# Mutating a nanobody against a Collinsella plasmid stabilization protein

The surface this nanobody covered was a largely helical face of the plasmid stabilization protein from Collinsella sp. An2. Alanines, leucines and a valine formed its nonpolar middle, bordered by serines and acidic side chains, with a loop lying off to one side. All the structures and outcomes described here came from computation, and none was checked by experiment.

Target sequence: MPCVWKRRVPSCIAPLQLRKPILRRAVSCLPGMPSVRRASVMAANVYLTQTALRERDHILSYLAESVGNVSAAASVLDDLDRLIEVLEAFPLSYRVSEDEALAARELRVAPCGRYLVLYRVIGDDVYLEHMFHGSQDYARLV

Starting nanobody sequence: DVQLVESGGGLVQPGGSLRLSCAASESILRMSVMAWYRQGPGEQRELVAVILSPGILRYADSVKGRFTISRDNAKNMVYLLMSNLRPEDTAVYYCNRYKKGPWGQGTQVTVSS

Residues are numbered sequentially along each chain, without an antibody numbering scheme.

In the starting model, the nanobody's CDR1 placed Arg30 against target Leu16 and Glu88, Met31 against Leu80 and Asp81, and Val33 against Ala74 and Leu77. From CDR2, Leu52 rested on target Ala73, Ile56 on Asp57, Leu60 and Ser61, and Arg58 on Ala64, Glu65 and Val70. In CDR3, Tyr98 covered target Val70, Ser71 and Ala74, and both Tyr98 and Lys99 hydrogen-bonded to Ser71.

Each variant was built on the best design so far, the incumbent, and compared with it.

## 1. Variant V33A+I56D

V33A+I56D made predicted binding far weaker. No reliable pose emerged, so any explanation has to come from the starting contacts. Alanine at binder position 33 would have had less reach toward target Ala74 and Leu77. Aspartate at binder position 56 would have put a carboxylate beside target Asp57 and nonpolar Leu60, inviting both repulsion and a cost for shedding water. Either mutation could have done the damage, and the starting design remained the incumbent.

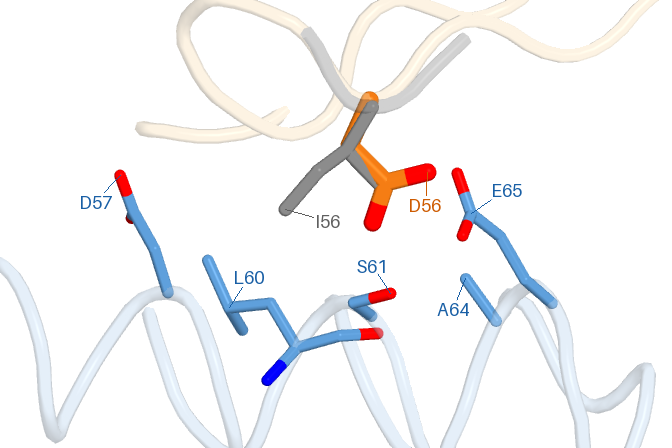
I56D, with the variant laid onto the earlier design's pose, showing the old side chain in gray, the new one in orange, and target Asp57, Leu60, Ser61, Ala64 and Glu65 in blue. Only one of the repeated predictions is pictured each time, with dashes for its possible hydrogen bonds; only those that persist from model to model count as bonds in the text.

## 2. Variant Y98L

With Y98L, the nanobody's modelled affinity fell steeply, and the variant could not be placed on the target with confidence. The CDR3 tyrosine had spread its ring across target Val70, Ser71 and Ala74 while hydrogen-bonding to the serine. Leucine is hydrophobic too, but it is shorter and has neither a flat face nor a hydroxyl. I took this to mean that the site needed more than a generic nonpolar side chain. Tyr98 stayed.

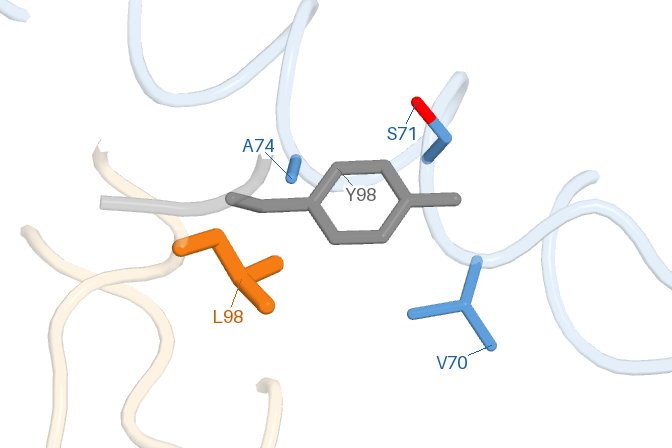
Y98L beside target Val70, Ser71 and Ala74.

## 3. Variant M31R+L57M

The nanobody bearing M31R+L57M was predicted to outperform the incumbent. Binder Met31 had lain against target Leu80 and Asp81, whereas the arginine formed a salt bridge with Asp81, giving that carboxylate a charged partner. Binder position 57, in CDR2, made no lasting target contact as either leucine or methionine.

The pose also moved: binder Leu52 picked up target Ala74, and binder Tyr98 lost its hydrogen bond to Ser71. The salt bridge was the most appealing explanation for the gain, but it could not be separated from the second mutation or the shift. Both mutations were carried forward.

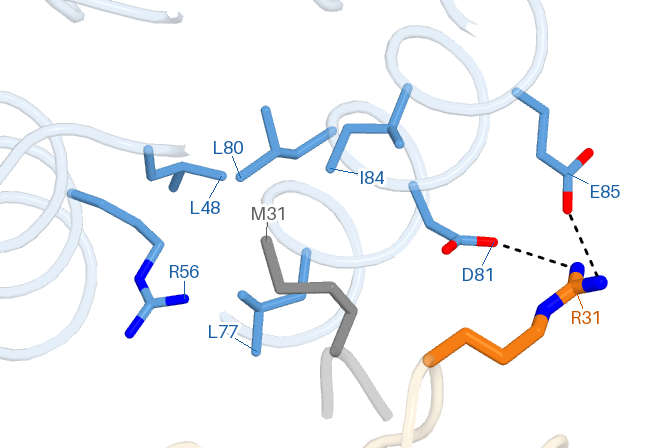
M31R among target residues including Leu77, Leu80, Asp81 and Ile84.

## 4. Variant R30K+Y98W

The next variant carried R30K+Y98W, and the computed consequence was impaired binding. Binder Arg30 no longer had a stable target contact in the incumbent, and lysine found none either. Tryptophan at position 98 covered the same target Val70, Ser71 and Ala74 as tyrosine, but binder Leu52 came away from Ala74. The bulkier indole may have disturbed the neighboring packing, although the pairing left that uncertain. Neither mutation was kept.

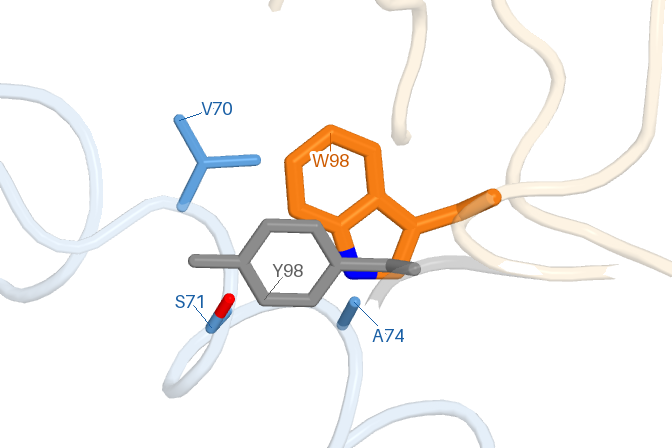
Y98W beside target Val70, Ser71 and Ala74.

## 5. Variant S53T

S53T left predicted binding about level with the incumbent's. Serine and threonine at this CDR2 position both just grazed target Arg56, Asp57 and Leu60. Threonine preserves the hydroxyl and adds one methyl group, which apparently fitted without finding anything useful to do. The incumbent kept its serine.

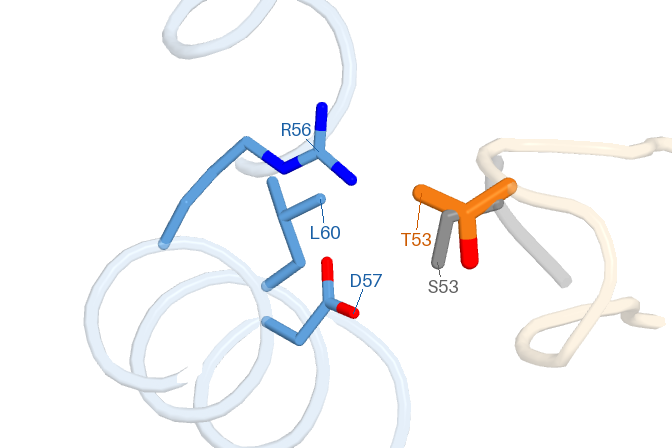
S53T near target Arg56, Asp57 and Leu60.

## 6. Variant I56V

I56V was predicted to stabilize the complex with the target. Binder Ile56 had contacted target Asp57, Leu60 and Ser61, and the valine held on to the first two while giving up Ser61. Over in CDR3, Tyr98 recovered its hydrogen bond to target Ser71.

Since this was a single mutation, the gain belonged to valine. Trimming one carbon while keeping a branched, nonpolar side chain may have let the nanobody settle more comfortably on the helices. This variant became the incumbent.

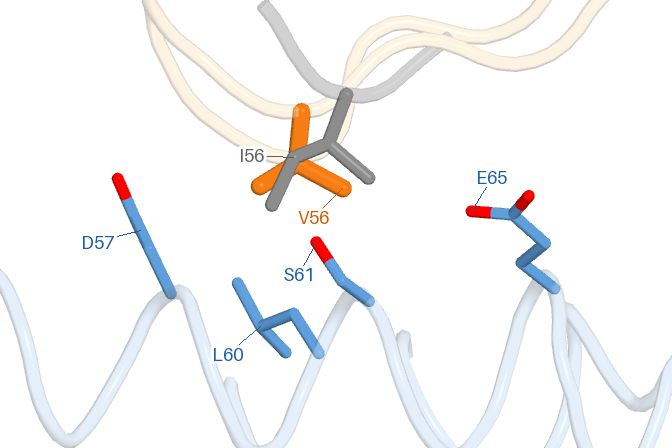
I56V near target Asp57, Leu60, Ser61 and Glu65.

## 7. Variant V33I+Y98F

V33I+Y98F made binding much weaker in the model. Isoleucine at binder position 33 met the same target Ala74 and Leu77 as valine had. Phenylalanine at position 98 still lay on target Val70 and Ala74 but lost Ser71 altogether, having no hydroxyl with which to bond. The pose shifted, and binder Arg58 parted from target Glu65.

The missing hydroxyl was one suspect, though variant 3 had improved without that hydrogen bond. Extra bulk at position 33, close to where the ring also met target Ala74, was another. Both mutations were dropped.

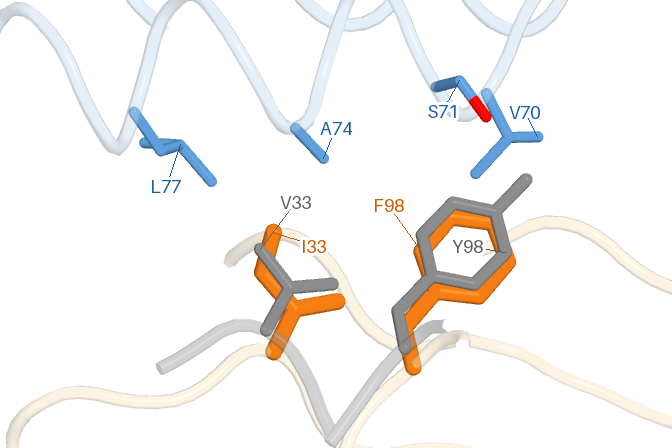
Y98F and V33I against target Val70, Ser71, Ala74 and Leu77.

## 8. Variant S53K

When S53K was introduced, predicted affinity dropped sharply, and no dependable pose was found. In the current incumbent, binder Ser53 hydrogen-bonded to target Asp57. A lysine might look like a good partner for that aspartate, but it is much longer, and target Arg56 and Leu60 were close by. Given that threonine had been tolerated, the likely problem was too much length, or a positive charge near the arginine. Ser53 was retained.

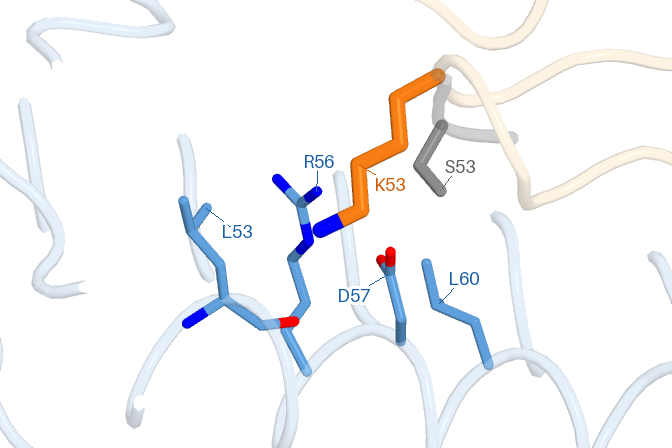
S53K, with the variant laid onto the earlier design's pose, near target Leu53, Arg56, Asp57 and Leu60.

## 9. Variant R31P+V56L

The nanobody bearing R31P+V56L was computed to fall far short of the incumbent. Binder Arg31 had rested against target Asp81; proline contacted Leu80, Asp81 and Ile84, but offered no positive charge and would have constrained the CDR1 backbone. Leucine at binder position 56 exchanged valine's target Asp57 and Leu60 for Leu60, Ser61 and Glu65.

The nanobody moved, losing the hydrogen bonds from its Ser53 to target Asp57 and from its Tyr98 to Ser71, along with the contact between its Arg58 and Ala64. Both new side chains touched more of the target, seemingly at the expense of the fit elsewhere. The blame could not be divided, and the incumbent stood.

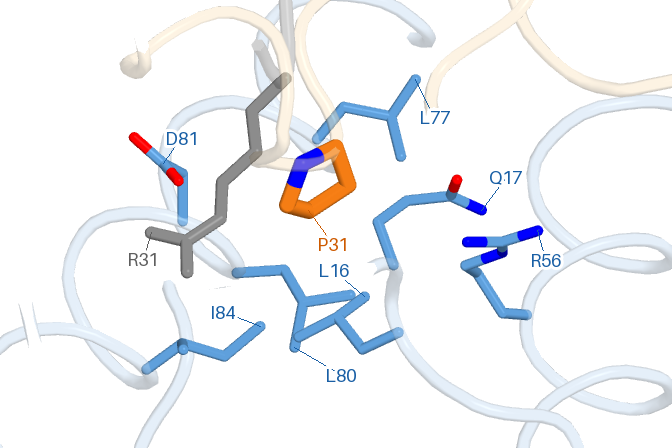
R31P among target residues including Leu77, Leu80, Asp81 and Ile84.

## 10. Variant L29S+R58K

Mutating the nanobody with L29S+R58K enhanced its predicted binding. Position 29 in CDR1 had no persistent target contact before or after. In CDR2, Arg58 had been lying against target Ala64 and Glu65, whereas lysine hydrogen-bonded to the Ala64 backbone and packed against Val70. Binder Val56 also gained contact with target Ser61.

Lysine's slim chain and compact amine may have suited this spot better than a broad guanidinium group, but an indirect contribution from Ser29 could not be excluded. Both mutations entered the incumbent.

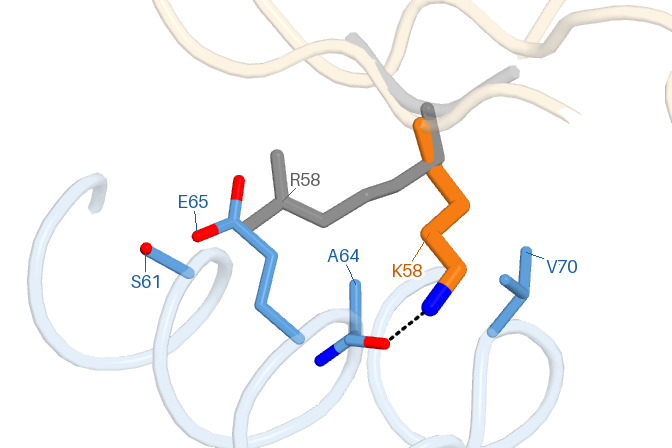
R58K near target Ser61, Ala64, Glu65 and Val70.

## 11. Variant G55R

G55R raised predicted binding above the incumbent's. The contacts did not explain why, since both glycine and arginine at this CDR2 position only brushed target Asp57. A longer-range attraction to that aspartate was possible, as was a change in the loop's preferred shape, but no salt bridge appeared. Arg55 was carried forward.

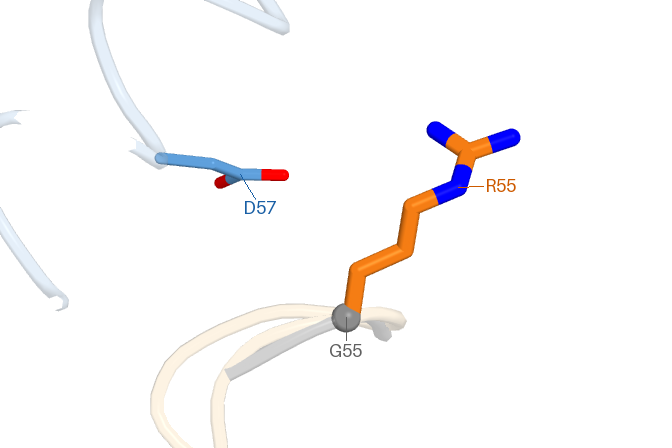
G55R near target Asp57.

## 12. Variant R30Y

R30Y left the modelled complex about as stable as before. Binder Arg30 had been skimming target Leu18, and the tyrosine instead settled against Gln17 in the same loop. This new contact at the rim apparently added little, or merely made up for whatever the arginine had offered. The incumbent was unchanged.

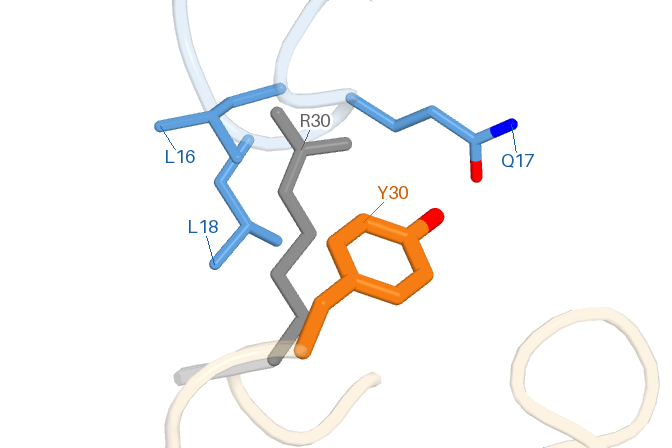
R30Y near target Leu16, Gln17 and Leu18.

## 13. Variant K99S

K99S made no appreciable difference to predicted binding. Binder Lys99 had hydrogen-bonded to target Ser71, while the shorter serine made no consistent contact. A bond made by a flexible surface lysine often earns little, because water can satisfy both partners nearly as well, and that may have been the case here. Lys99 remained.

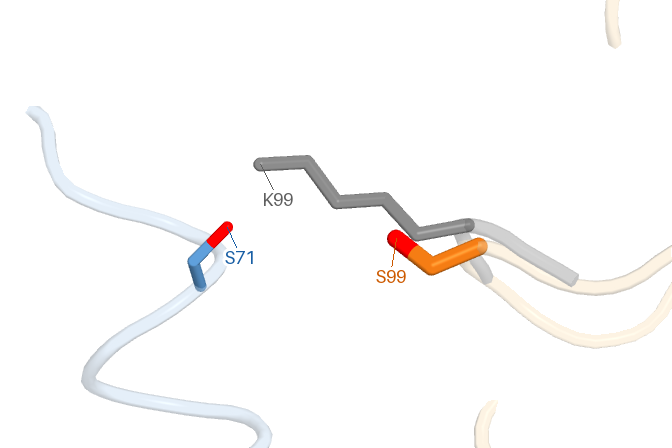
K99S near target Ser71.

## 14. Variant R30I

With R30I, computed affinity was essentially preserved. The isoleucine had no regular target contact, giving up the arginine's glancing one with Leu18. Binder Lys58 also lost its hydrogen bond to the target Ala64 backbone without an evident penalty, which cautioned against crediting that bond alone for the gain in variant 10. The mutation was not adopted.

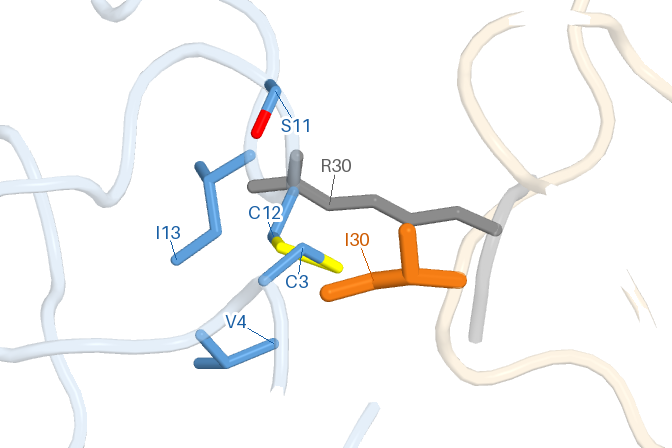
R30I, with the old binder laid onto the new pose, shown with target Cys3, Val4, Ser11, Cys12 and Ile13.

## 15. Variant R30K+P54E

The nanobody bearing R30K+P54E was predicted to perform much like the incumbent. Binder Arg30 and Pro54 had only marginal contacts, with target Leu18 and Arg56 respectively, and neither replacement engaged the target steadily. In particular, the glutamate formed no salt bridge with target Arg56. Neither mutation was kept. Seeing R30K tolerated here also made tryptophan the likelier culprit in variant 4.

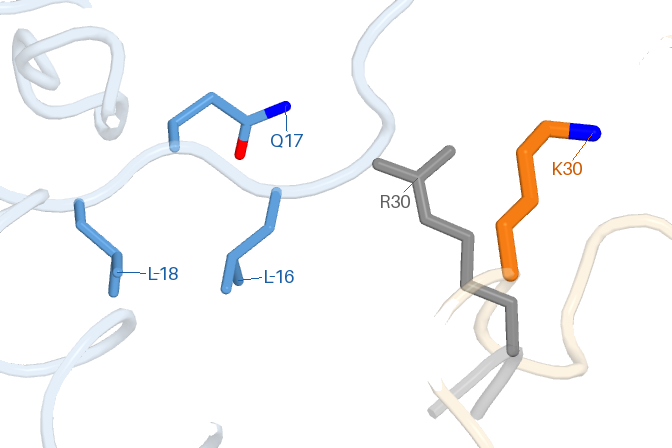
R30K near target Leu16, Gln17 and Leu18.

## The final design and what the target favors

The best design overall was variant 11, carrying L29S+M31R+G55R+I56V+L57M+R58K. It was predicted to bind far better than the starting nanobody, with a confidently modelled interface.

Final nanobody sequence: DVQLVESGGGLVQPGGSLRLSCAASESISRRSVMAWYRQGPGEQRELVAVILSPRVMKYADSVKGRFTISRDNAKNMVYLLMSNLRPEDTAVYYCNRYKKGPWGQGTQVTVSS

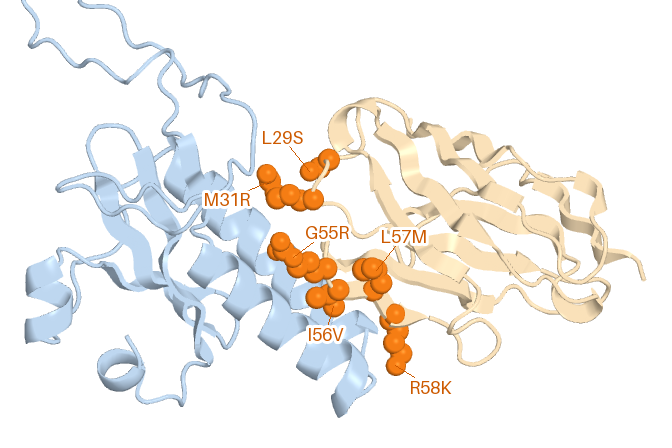
The whole final complex, with the target in pale blue, the nanobody in pale orange, and the side chains that differ from the start as orange spheres.

The predictions favored a close nonpolar fit over the middle of the helical face. Binder Tyr98 covered target Val70, Ser71 and Ala74 and hydrogen-bonded to Ser71, and every variant that replaced it did worse. Around it, binder Val33 met target Ala74, Val50 met Val70, and Leu52 met Ala73 and Leu77, though none of these three was varied alone. Against target Asp57, Leu60 and Ser61, valine was the preferred residue at binder position 56, and position 53 suited a small hydroxyl side chain beside Asp57.

At the acidic borders, the models favored positive charge. Binder Arg31 formed a salt bridge with target Asp81, and Lys58 formed one with Glu65 while also reaching Ala64 and Val70, although each arrived with a second mutation. Arg55 helped on its own for reasons that remained unclear. Binder positions 30, 54 and 99 tolerated the replacements tried.

The predictions argued most directly against leucine at binder position 98 and lysine at 53. On the less certain evidence of paired mutations, they also disfavored other aromatics at 98, aspartate or leucine at 56, proline at 31, and either shrinking or enlarging Val33.